# Minibinder variants against a low-complexity protein from Cyanobacteriota

The target was a low-complexity protein from Cyanobacteriota.

Target sequence: MKATELLSQYAAGVRDFTEAELSEVNLEGANLSEVILDRALLDGANLNGANLSQASLTNADLNGANLAQANLSGADLSGAILDGAILDGAILDNANLTQSDLTVAKLITATLNEANLHEANLTAANLDRANLSGADLVVADLTDANLSQAELQDANLNGANLERANLEGTLLDSEQP

Starting binder sequence: SNIPDEELSFEQKYAAHILMKNLFRELAREYIDMKERGASDEEVQKAIDDFLEKIKQINPKALPHYEKLVKLLKEAVDR

None of these binders was made or assayed; all structures and effects on binding are predictions.

## Helix 1 and its neighbours

The first variant changed the binder's F to Y at position 10 and L to Y at position 72, and predicted binding stayed about the same. On helix 1, Y10 rested against target E19, R39 and L41, as F10 had, and added a hydrogen bond to the R39 backbone. On helix 3, Y72 kept the contact with target V104 and also reached G84 and K106. The extra contacts brought no evident benefit, so the starting design remained the reference.

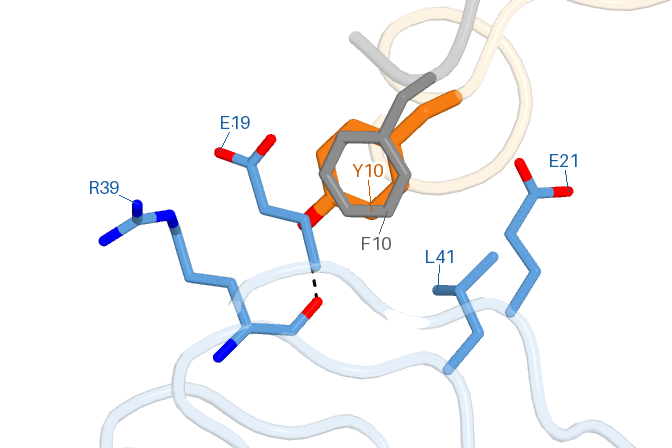
F to Y at binder position 10 beside target E19, E21, R39 and L41, with the old side chain gray, the new one orange and target residues blue. Throughout, dashed lines are the polar contacts of just the one model drawn; a bond that most other predictions lack is treated as absent in the text.

The substitution of I to T at position 32 was predicted to strengthen binding, and this variant became the reference. I32 had lain against target T143, whereas T32 only grazed D144 and R164. A smaller, polar side chain may suit that charged edge of the site, but the contacts alone did not explain the gain.

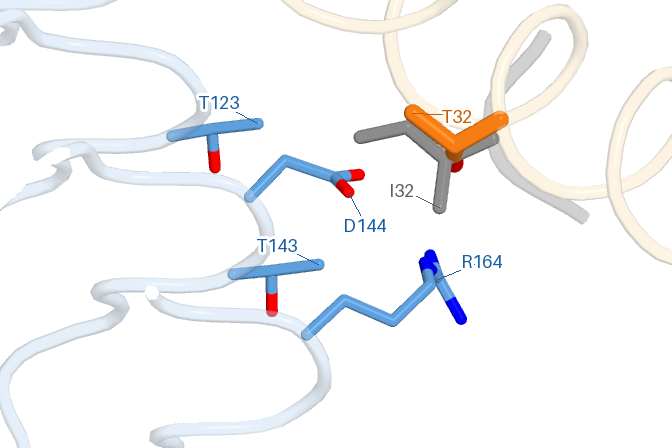
I to T at binder position 32, with target T123, T143, D144 and R164.

Combining K to Y at position 13 with F to V at position 24 was predicted to weaken binding greatly, and neither was kept. Position 13 traded a salt bridge to target E21 for contact with L41. F24 had covered target T103 and V104, while the shorter valine met D83 and T103 and no longer reached V104. Among other shifts, binder Y66 lost its hydrogen bond to target N63. The missing charge pair and the reduced hydrophobic cover were both plausible causes, and this variant could not separate them.

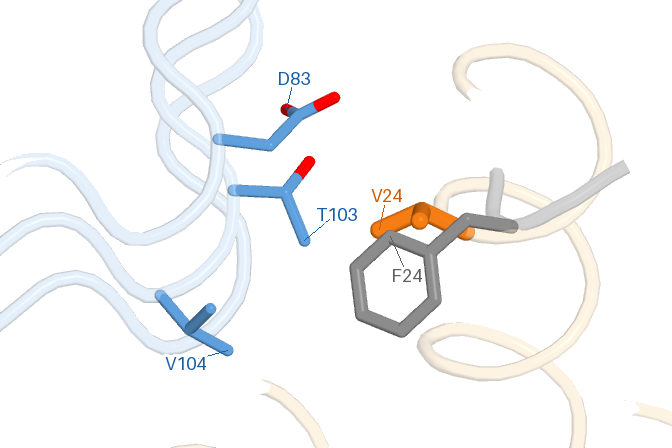
F to V at binder position 24, with target D83, T103 and V104.

A variant with D to Y at position 5 and R to H at position 25 was predicted to strengthen binding, and both substitutions entered the reference. D5, in a loop, had no stable partner, and Y5 only brushed target L41. R25 had made glancing contact with target D101 and N121, whereas H25 settled against D83 and D101 and hydrogen-bonded to D83 and T103. These contacts suggested that histidine fitted the acidic patch better, although its effect was not isolated.

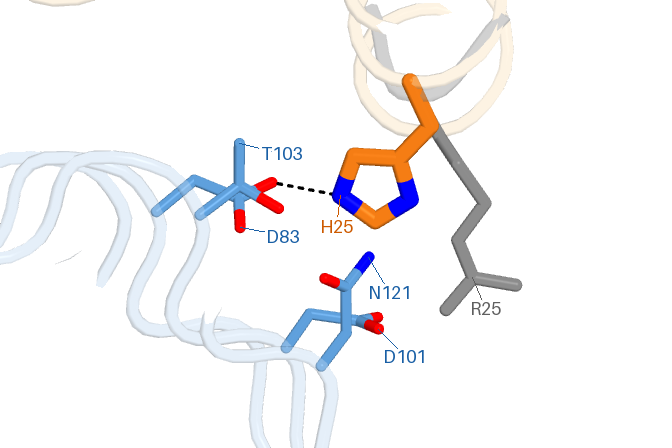
R to H at binder position 25, with target D83, D101, T103 and N121.

Changing H to M at position 17 left predicted binding essentially level, so H17 stayed. Histidine had sat against target L41, D43 and D61, with a hydrogen bond to D61. Methionine gave up that bond and lay against D61 and I81, where the new hydrophobic contact may have offset the loss.

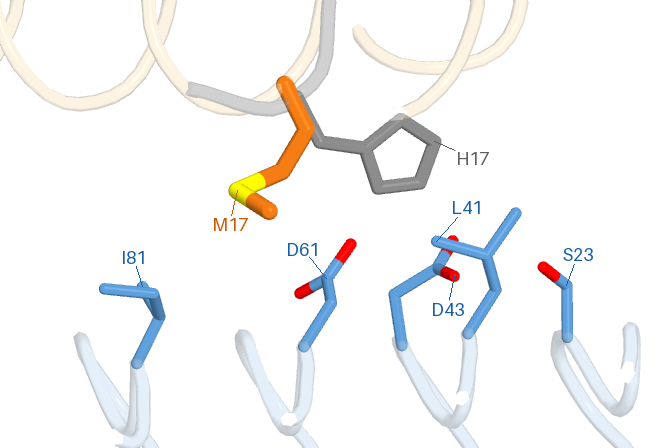
H to M at binder position 17, with target S23, L41, D43, D61 and I81.

## The ends of helix 1 and the face of helix 3

F to R at position 10, together with H to N at position 65, made no appreciable difference to predicted binding and was not adopted. R10 preserved the ring's contacts with target E19, E21 and L41 and hydrogen-bonded to the backbones of E19 and R39, so its long side chain may have stood in for the ring. N65 bonded to both the side chain and backbone of target N63 but lost the histidine's close fit against N63 and G64.

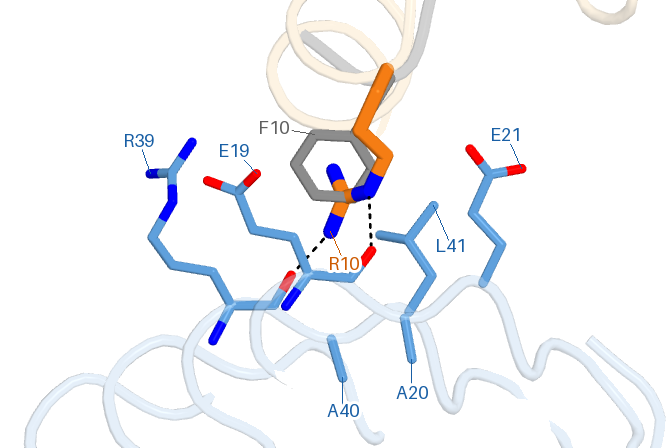
F to R at binder position 10, with target E19, E21, R39 and L41 among the residues drawn.

On its own, H to N at position 65 was also predicted to be neutral for binding, and the reference kept H65. Here asparagine replaced the histidine's contacts at target N63 and G64 with a hydrogen bond to the N63 backbone. Either polar side chain apparently served at this position.

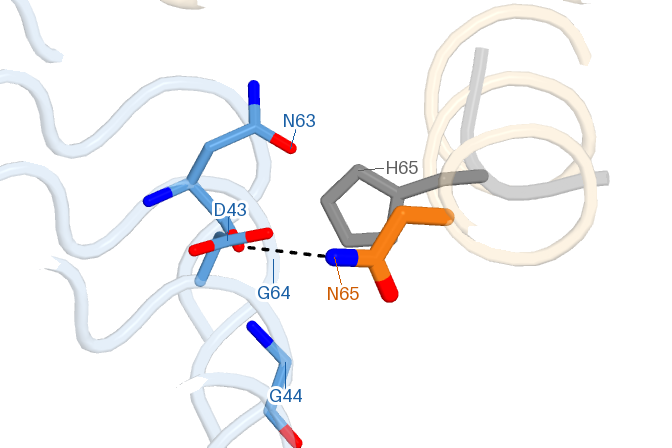
H to N at binder position 65, with target D43, G44, N63 and G64.

A charge reversal, E to K at position 36, had little effect on predicted binding and was not carried forward. E36 had formed a salt bridge with target R164 while sitting near the like-charged E163. K36 paired with E163 and sat near R164 instead. Because the target placed opposite charges side by side, either choice probably mixed attraction with repulsion.

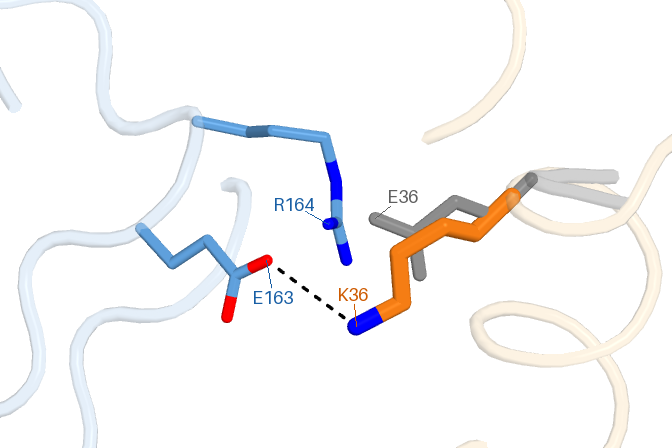
E to K at binder position 36, with target E163 and R164.

On helix 3, L to N at position 69 and L to Y at position 73 were together predicted to strengthen binding, giving a new reference. L69 had leaned on target D83 and G84, a rather polar setting for leucine, whereas N69 hydrogen-bonded to N63 and touched V104. Y73 retained the contact with target V104 and extended to A124. Hydrogen bonds also appeared from binder H25 to target D101 and from binder H65 to target E24. Better polar matching and wider hydrophobic cover could each have contributed.

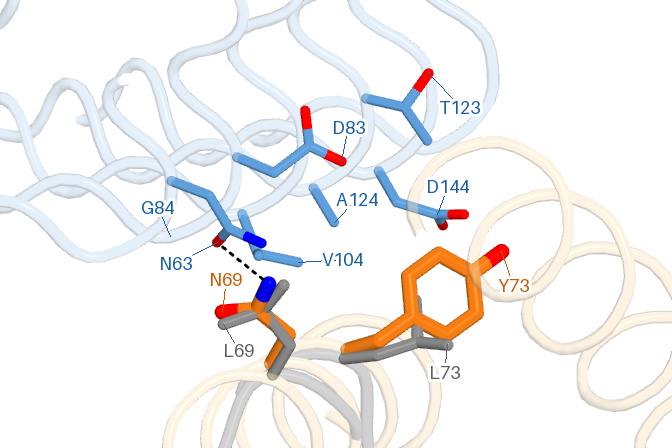
L to N at binder position 69 and L to Y at position 73, with target residues including N63, D83, G84, V104 and A124.

## The patch around target R39 and L41

Pairing H to R at position 17 with Y to L at position 73 was predicted to weaken binding, so the reference stood. R17 remained against target L41 and D61 and exchanged the histidine's hydrogen bond for salt bridges to D43 and D61 and a hydrogen bond to S23. L73 held target V104 but lost A124, and binder R79 lost its bond to the target D144 backbone. The losses around helix 3 may have outweighed the new salt bridges, though a cost from arginine itself could not be excluded.

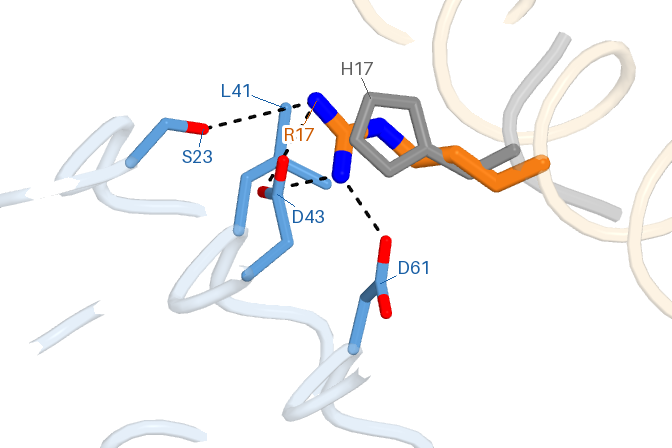
H to R at binder position 17, with target S23, L41, D43 and D61.

With F to L at position 10, predicted binding weakened, and F10 was retained. Leucine still met target E19, E21 and L41 but fell short of R39. The salt bridge from binder E11 to R39 also disappeared, as did the bond from binder R79 to target D144. Hydrophobic character alone seemed insufficient without the reach to engage R39.

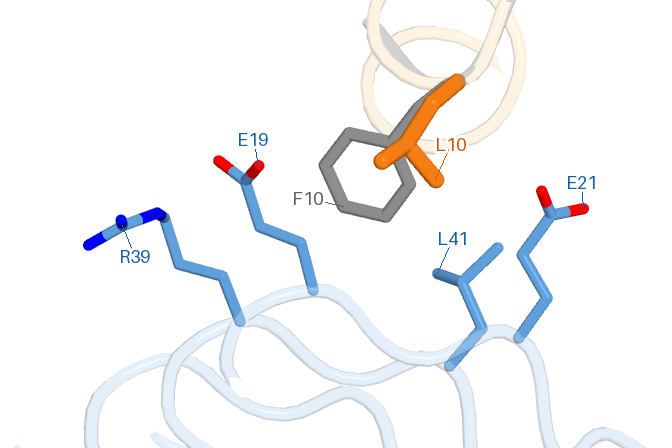
F to L at binder position 10, with target E19, E21, R39 and L41.

F to D at position 10 was predicted to weaken binding as well and was set aside. Aspartate lost the ring's contacts and put a negative charge near target E21, which probably added repulsion. Salt bridges from binder E11 to target R39 and from binder K21 to target D101 were also lost.

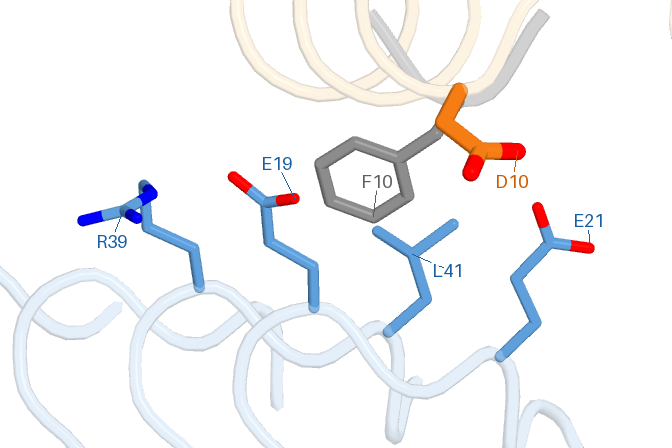
F to D at binder position 10, with target E19, E21, R39 and L41.

Another variant joined F to R at position 10 with N to D at position 69; it weakened predicted binding and was dropped. R10 again lay along target E19, E21 and L41 and bonded to the E19 and R39 backbones, but binder E11 and Y14 lost their contacts with R39. D69 still touched target V104 but no longer bonded to N63. Since R10 had been tolerated earlier, an added negative charge facing this acidic surface was a reasonable suspect, although that earlier variant had a different background.

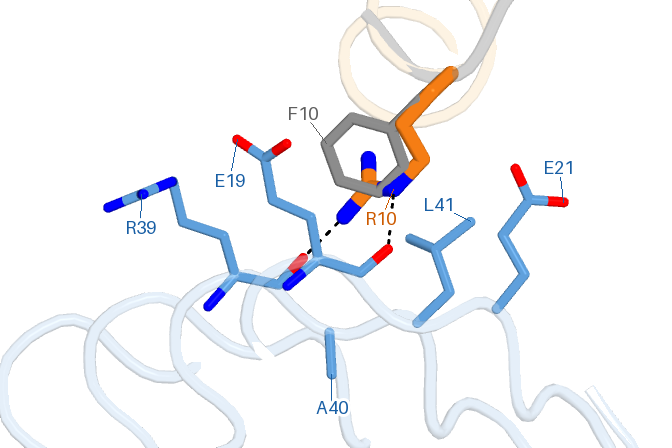
F to R at binder position 10, with target E19, E21, R39, A40 and L41.

## The surface around target N63, D101 and V104

Y to H at position 66 left predicted binding about where it was, and Y66 remained. The tyrosine's hydrogen bond to target N63 gave way to a faint contact, while binder K21 lost its hold on target D101 and binder H25 its bond to target T103. The contacts did not explain why these losses cost so little.

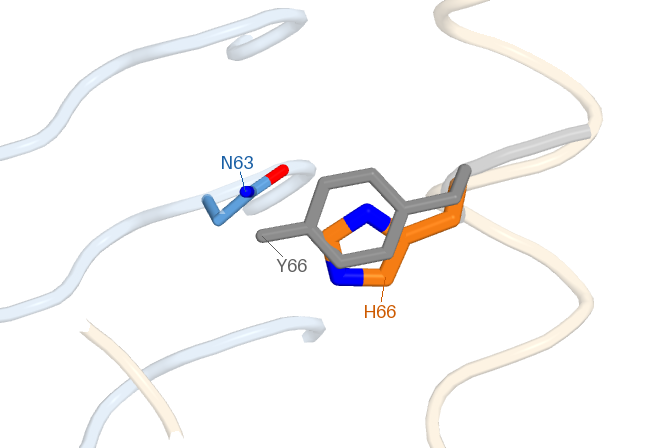
Y to H at binder position 66, with target N63.

For K to R at position 21 with H to N at position 25, the prediction was no real change in binding, and neither was kept. R21 preserved the lysine's contact with target I81 and its salt bridge to D101. N25 bonded only to target D101, where H25 had also reached D83 and T103. The full histidine network therefore appeared dispensable, at least alongside R21.

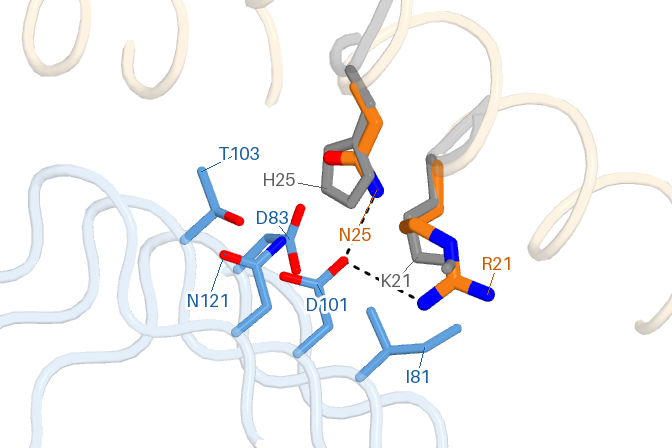
K to R at binder position 21 and H to N at position 25, with target I81, D83, D101, T103 and N121.

K to R at position 68 and Y to F at position 73 together left predicted binding much the same, and the reference was unchanged. K68 had only skimmed target I86, whereas R68 rested on it and bonded to the G84 backbone, but also approached the positively charged K106. F73 covered target V104 and A124 just as Y73 had, suggesting that the ring mattered more than the hydroxyl.

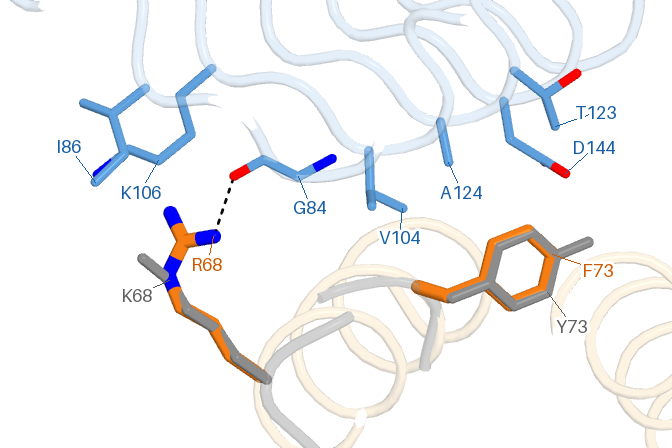
K to R at binder position 68 and Y to F at position 73, with target residues including G84, I86, V104, K106 and A124.

## The whole interface

The best design carried D to Y at position 5, R to H at position 25, I to T at position 32, L to N at position 69 and L to Y at position 73. Together these were predicted to strengthen binding greatly over the start, and the interface was modelled with confidence.

Final binder sequence: SNIPYEELSFEQKYAAHILMKNLFHELAREYTDMKERGASDEEVQKAIDDFLEKIKQINPKALPHYEKNVKLYKEAVDR

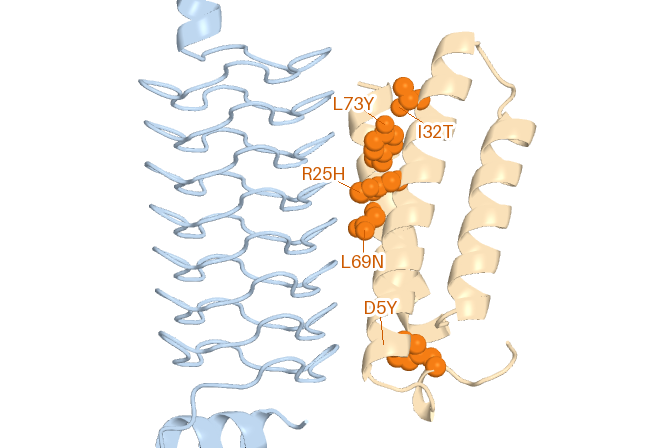
The final complex, with the target pale blue, the binder pale orange and side chains that differ from the start shown as orange spheres.

The predictions favored aromatic side chains over the target's small hydrophobic patches. Binder F10 lay against target L41 and R39, F24 against target T103 and V104, and Y73 against target V104 and A124. In paired substitutions, tyrosine or arginine could be tolerated at position 10, as could phenylalanine at position 73.

Between those patches, the favored designs met an acidic, polar surface with positive charges and hydrogen-bonding groups. Binder K13 and K21 paired with target E21 and D101, respectively. Binder H17 bonded to target D61, H25 to target D83, D101 and T103, and the neutral N69 to target N63. The smaller, polar threonine was preferred to isoleucine at binder position 32, while positions 36, 65 and 66 accepted the alternatives tried.

The predictions argued against leucine or aspartate at binder position 10. With less certainty, because the substitutions came in pairs, they also disfavored removing the positive charge at position 13, replacing the rings at positions 24 and 73 with smaller side chains, and placing arginine at position 17 or an acid at position 69.